# Reshaping a nanobody interface with a SnoaL-like protein

The target is a SnoaL-like domain-containing protein from Nocardioidaceae.

Target sequence: MQRTGVTADLEGFDQVYRHHVDRVVDGDLPAVLSDMADGSVPQVFVGVETPRGAVDGFDIRSVSLDGDRAVGECVYTTAGASIGLRSGWSHDGSTWKADRLENFQP

Starting nanobody, numbered sequentially rather than by an antibody scheme: QVKLEESGGGSVQTGGSLRLTCAASGRTFSIDYMGWFRQAPGKEREFVSGISWSTGSTGYADSVKGRFTISRDNAKNTVDLQMNSLKPEDTAIYYCAAIDKLLTYLSEVIWDYWGQGTQVTVSS

Computed backbone of the complex, before any changes:
Amino acid sequence: MQRTGVTADLEGFDQVYRHHVDRVVDGDLPAVLSDMADGSVPQVFVGVETPRGAVDGFDIRSVSLDGDRAVGECVYTTAGASIGLRSGWSHDGSTWKADRLENFQP
Amino acid sequence: QVKLEESGGGSVQTGGSLRLTCAASGRTFSIDYMGWFRQAPGKEREFVSGISWSTGSTGYADSVKGRFTISRDNAKNTVDLQMNSLKPEDTAIYYCAAIDKLLTYLSEVIWDYWGQGTQVTVSS
């Protein structure tokens, strides 16, 4: 895991991704959008189905890290339907930000 | 339907402040979230800040954290963006946007309503 020398409050990607998932589950859209890279919203959502309404559960399927890039995969359950979301993340020198998003078949 | 109208834009020098207001009218009962986007010349529209209508939870783009504050007034159906310590790179058209819970999308469209925009110009 790459570590920056810029801030006293560093988090590893595993923790960053889990916090992101928690915000999605909580339905806290403003906080979720704060995790997105500047300039990526709203375009990153084009063609992507996202959870709307109450999220009943989640299952983190994969977390992978390669230098300053990372990928998280999570399945969210809403009203009996499942939505697989894969997000791509980049480290900007201070923190991880999501800049790619796509669906996957759970 | 919901209509969004922005006000409060204008010109100010670097270090100055402006307060934008977005007024929502029409069938506003089902609005879940409201937020601000901006579009600078030659750039794509980007998220600035948003607020949950029911809980008051807020979010900010990193470029504005600590300088901008979003707030809501549910009685007036308004959302304000207080913009302090303005910089030339904040120059843009600012758009209000909203998400309506009653419009069910299993698609790519997240924000259901958009205002016409208000110009903010920050001079050196």

Every structure here, and every gain, loss or tie in binding, is computed rather than measured.

## CDR2 and the middle of CDR3

The first candidate has glutamate in place of Ile51 and serine in place of Gly59, both in CDR2, and leucine in place of Tyr105 in CDR3. It ranks far below the starting nanobody, which remains the working design. The original residues only graze the target: Ile51 at Pro30, Gly59 at Pro30 and Ser34, and Tyr105 at Arg52. The candidate has no reliable pose, and no single mutation can yet be blamed.

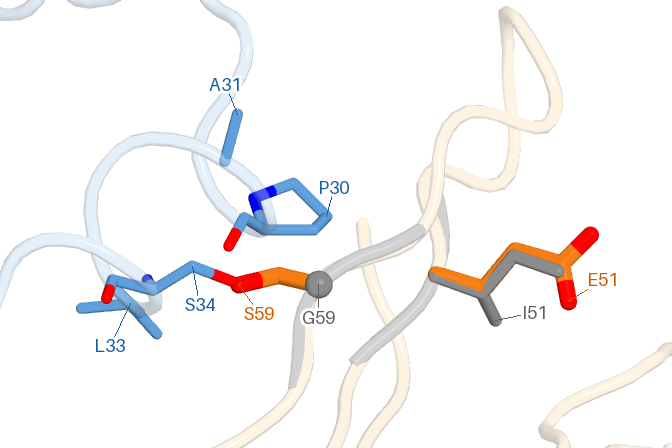
Ser59 and Glu51 on the earlier pose near target Pro30, Ala31, Leu33 and Ser34, with old side chains gray, new ones orange and target residues blue. Dashes in these pictures mark polar contacts in a single prediction; the text follows the consensus of the predictions, so the two can differ.

Threonine in place of Tyr105, with tyrosine in place of Leu106, is predicted to boost binding. Thr105 makes no consistent contact, while position 106 trades a light touch on target Glu49 for light touches on Thr50, Pro51 and Arg52. These faint contacts do not explain the gain, but the pair enters the working design.

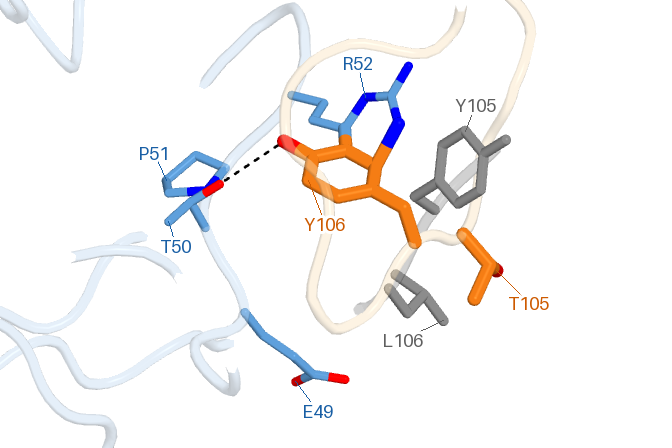
Tyr106 and Thr105 beside target Glu49, Thr50, Pro51 and Arg52.

Serine in place of Gly59, now alone, brings a large predicted loss and is discarded. Again no dependable pose emerges, so this mutation could have been enough to sink the first candidate. The spot beside target Pro30 and Ser34 may lack room for a side chain, or the backbone may need glycine's flexibility.

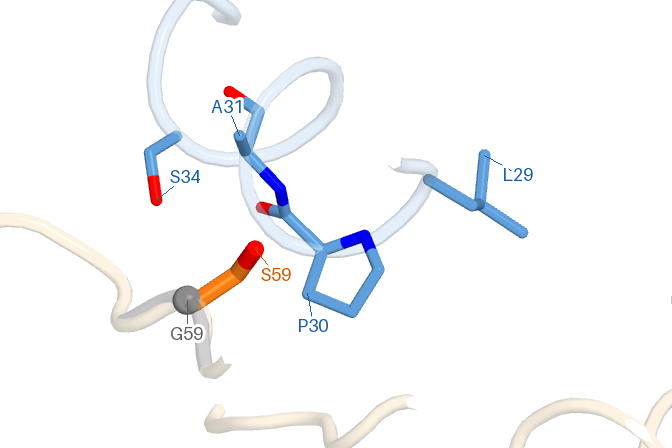
Ser59 laid onto the earlier pose near target Leu29, Pro30, Ala31 and Ser34.

## Around target Leu29, Pro30 and Leu33

With valine in place of Tyr33 in CDR1, the candidate ranks much higher and becomes the working design. Valine gives up tyrosine's hydrogen bond to the backbone of target Gly27 but still packs against Leu29 and Pro30. Elsewhere, some packing is lost, while binder Val109 reaches target Leu29, and binder Asp32 and Glu108 gain a salt bridge and a backbone hydrogen bond, respectively, with target Arg52. A purely nonpolar side chain may suit this patch and let the neighboring loops settle differently.

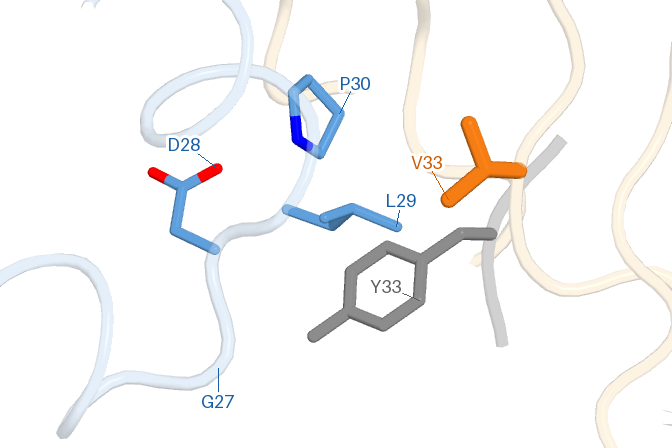
Valine in place of Tyr33 beside target Gly27, Asp28, Leu29 and Pro30.

Phenylalanine in place of Trp111 in CDR3 leaves predicted binding about level and is not kept. Either ring rests on target Leu33, so the larger one appears unnecessary. Target Arg52 swaps binder partners, from Asp32 and Glu108 to the backbones of Asp100 and Leu103.

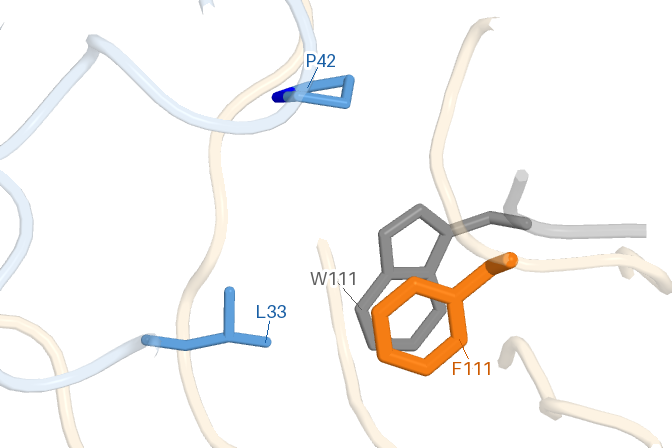
Phenylalanine in place of Trp111 near target Leu33 and Pro42.

On its own, glutamate in place of Ile51 is expected to hurt badly, so isoleucine stays. Both barely reach target Pro30, yet the recently gained contacts of binder Asp32, Glu108 and Val109 disappear. This position usually faces a nanobody's core, where a charge could unsettle the loops.

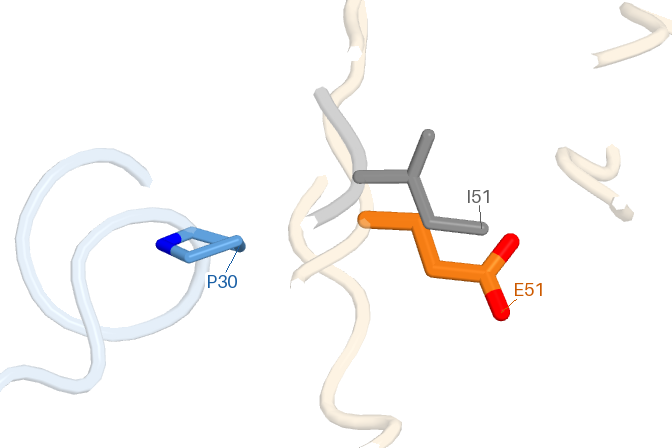
Glutamate in place of Ile51 near target Pro30.

Serine in place of Val33, together with arginine in place of Tyr106, ranks lower and is dropped. Small, polar serine loses the packing on target Leu29 and only brushes Pro30. In the working design, Tyr106 now lies against target Arg52, Gly53 and Thr78; arginine instead forms a salt bridge with Glu49 and touches Ile83. The new charge pair apparently cannot offset the lost packing, though either mutation could be responsible.

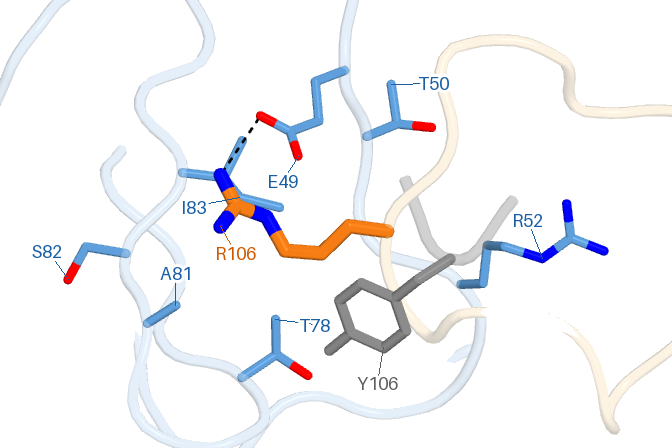
Arginine in place of Tyr106 among target Glu49, Thr50, Arg52, Thr78, Ala81, Ser82 and Ile83.

Methionine in place of Ile99 in CDR3 makes little predicted difference and is set aside. The flexible side chain packs against target Leu29 and Arg52, which isoleucine only skims. However, binder Val109 leaves Leu29 and Asp32 loses its salt bridge, so gains and losses may cancel.

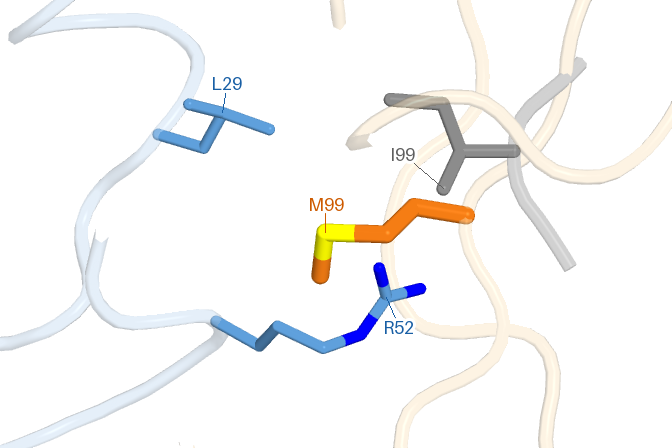
Methionine in place of Ile99 beside target Leu29 and Arg52.

## Target Arg52 and the Pro30 patch

Another candidate combines asparagine in place of Asp32 in CDR1, serine in place of Thr58 in CDR2, and leucine in place of Tyr106. It is predicted to diminish binding and goes no further. Neutral Asn32 hydrogen-bonds to the backbone of target Arg52, whose salt bridge passes to binder Asp112, and Ser58 stays peripheral. Leu106 packs on target Glu49 instead of Arg52, Gly53 and Thr78. Losing the broad ring is a plausible cause, but is not tested alone.

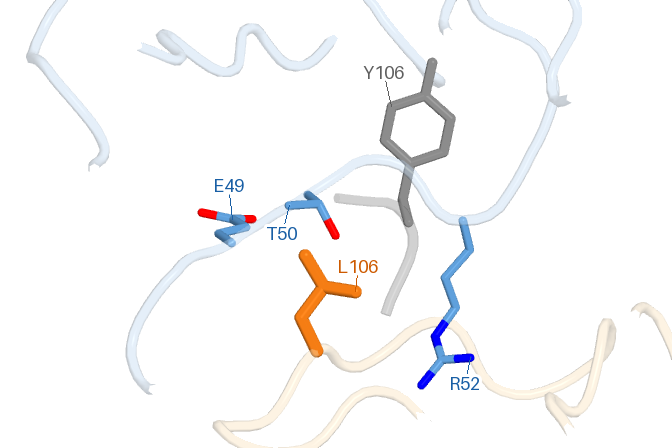
Leucine in place of Tyr106, with the old binder laid onto the new pose, near target Glu49, Thr50 and Arg52.

Threonine in place of Ser52 in CDR2 gives a steep predicted loss, and the working design is unchanged. Both residues pack on target Pro30, and the reshuffled contacts around target Arg52 offer no clear explanation. Threonine's branch next to the backbone may fit poorly here.

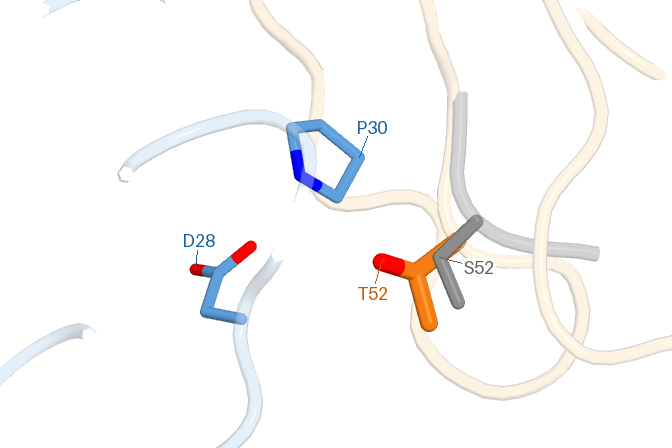
Threonine in place of Ser52 beside target Asp28 and Pro30.

Lysine in place of Ser52, threonine in place of Ile99 and phenylalanine in place of Trp111 together yield a predicted gain, and all are carried forward. Long, unbranched Lys52 keeps the Pro30 contact and hydrogen-bonds to the backbone of target Gly27. Phe111 covers target Leu29 as well as Leu33, while Thr99 remains as marginal as isoleucine. Binder Asp112 takes over the Arg52 salt bridge from Asp32. Phenylalanine alone was neutral, so the gain probably involves the other mutations or the combination.

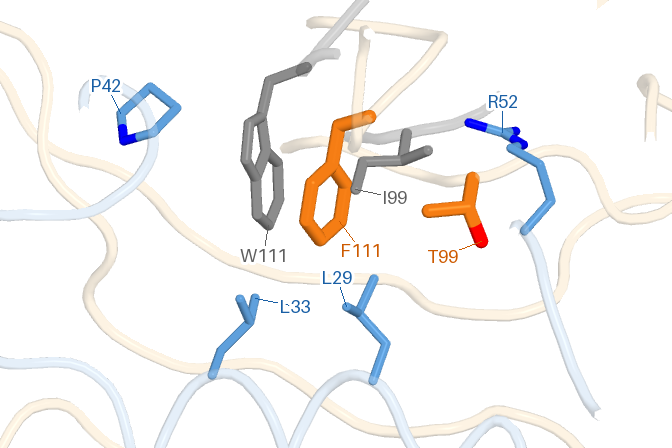
Phe111 and Thr99 near target Leu29, Leu33, Pro42 and Arg52.

## CDR3 along target Phe45 to Ile83

A candidate with tyrosine in place of Val33, tyrosine in place of Thr105 and leucine in place of Ile110 in CDR3 ranks lower and is not adopted. Yet each mutation adds contacts. Tyr33 hydrogen-bonds to the target backbone from Gly27 to Leu29, Tyr105 extends from target Thr78 to Ala79, and Leu110 adds target Leu29 and Leu33 to Pro42 and Phe45. The loss agrees with the earlier preference for Val33, though that mutation is not isolated here.

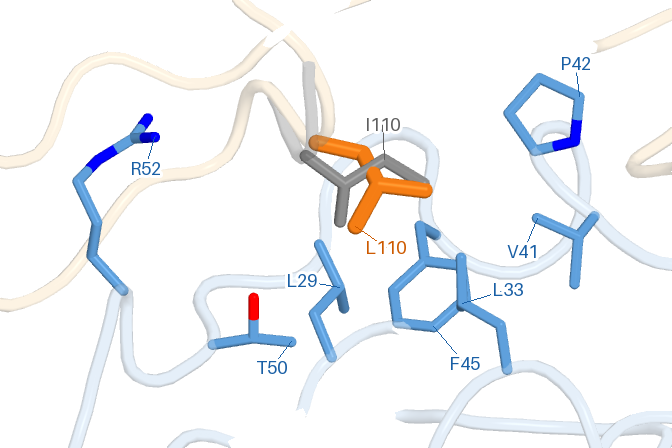
Leucine in place of Ile110 among target Leu29, Leu33, Val41, Pro42, Phe45, Thr50 and Arg52.

Predicted binding holds steady with phenylalanine in place of Val33 and, in CDR3, aspartate in place of both Thr104 and Glu108. Phe33 adds target Leu33 to valine's contacts, Asp104 makes a backbone hydrogen bond to target Arg52, and Asp108 sits closer against Gly47 and Val48. Since a ring is tolerated in this company, bulk alone may not explain tyrosine's poorer showing at position 33. The working design stays.

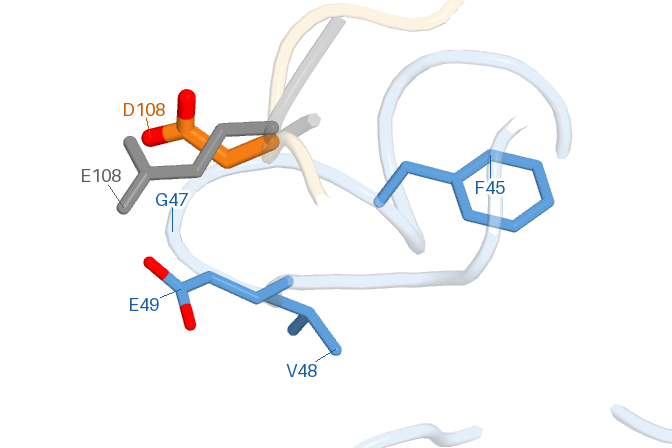
Aspartate in place of Glu108 beside target Phe45, Gly47, Val48 and Glu49.

Proline in place of Gly59, aspartate in place of Tyr106 and serine in place of Ile110 are expected to hurt severely, and none is kept. No trustworthy pose remains. In the working design, Tyr106 packs against target Pro51, Thr78, Ala81 and Ile83 and hydrogen-bonds to the backbones of Thr78 and Ala81, while Ile110 covers Pro42 and Phe45. Small polar residues would probably fill neither site, and losing Gly59 may suffice by itself.

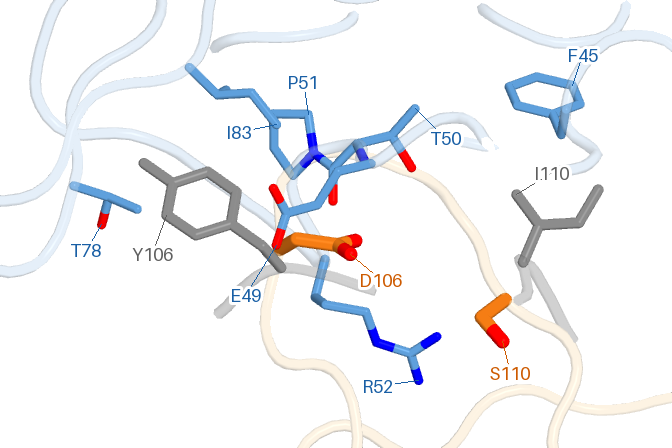
Asp106 and Ser110 laid onto the earlier pose near target Phe45, Glu49, Thr50, Pro51, Arg52, Thr78 and Ile83.

Glutamate in place of Thr105 ranks about the same, so threonine stays. Both touch target Thr78 and form a backbone-to-backbone hydrogen bond with Arg52, an interaction that needs no particular side chain. Glutamate's added reach to Ala79 brings no evident benefit.

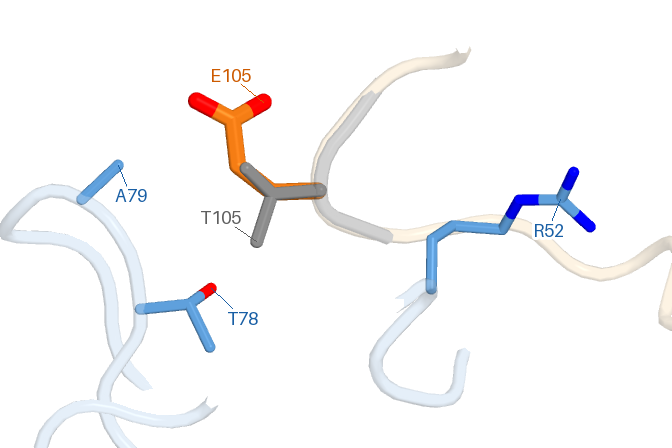
Glutamate in place of Thr105 beside target Arg52, Thr78 and Ala79.

Glycine in place of Lys52, with aspartate in place of both Thr105 and Ser107 in CDR3, is also neutral in prediction and is not retained. Position 52 loses its hydrogen bond to target Gly27, and positions 105 and 107 lose their backbone pairing with target Arg52 and Thr50. The contacts do not explain the tie, which suggests these bonds are dispensable.

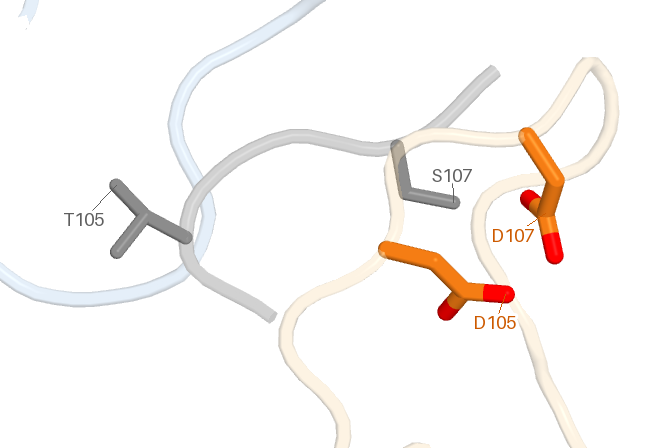
Asp105 and Asp107, with the old binder laid onto the new pose and no target residue close enough to draw.

## The whole interface

The best design carries Val33, Lys52, Thr99, Thr105, Tyr106 and Phe111. It ranks far above the start, with a confidently predicted interface.

Its sequence: QVKLEESGGGSVQTGGSLRLTCAASGRTFSIDVMGWFRQAPGKEREFVSGIKWSTGSTGYADSVKGRFTISRDNAKNTVDLQMNSLKPEDTAIYYCAATDKLLTTYSEVIFDYWGQGTQVTVSS

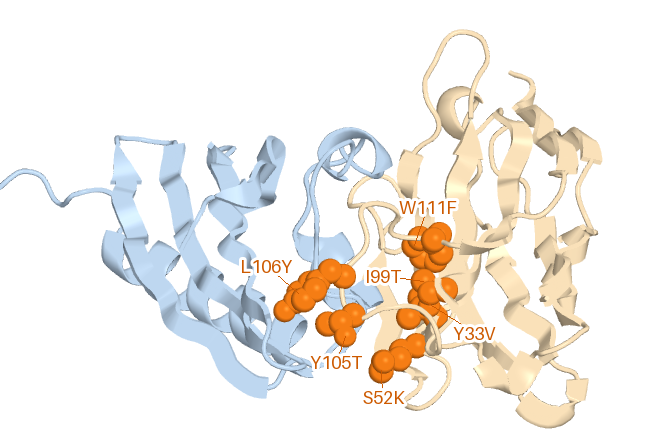
The final complex, with the target pale blue, the binder pale orange and side chains that differ from the start as orange spheres.

The predictions favor nonpolar cover for target Leu29, Pro30 and Leu33: valine at binder position 33, the clearest single gain, and an aromatic ring at 111. They also appear to favor Tyr106 against target Pro51, Thr78, Ala81 and Ile83, and Ile110 against Pro42 and Phe45, although neither was mutated alone. Positions 99 and 105 look tolerant, and target Arg52 accepts varied partners.

The framework supplies much of the remaining modelled interface, untested by mutation. Binder Phe37 and Phe47 pack on target Val41, Asp62 and Ser63 hydrogen-bond to target Asp38, and Asp62 forms a salt bridge with target Lys97.

In CDR2, the predictions favor keeping Gly59 and Ile51, with lysine or another unbranched residue at 52. They argue against serine at 59, glutamate at 51, threonine at 52 and a return to tyrosine at 33, and against choosing a mutation merely because it adds contacts.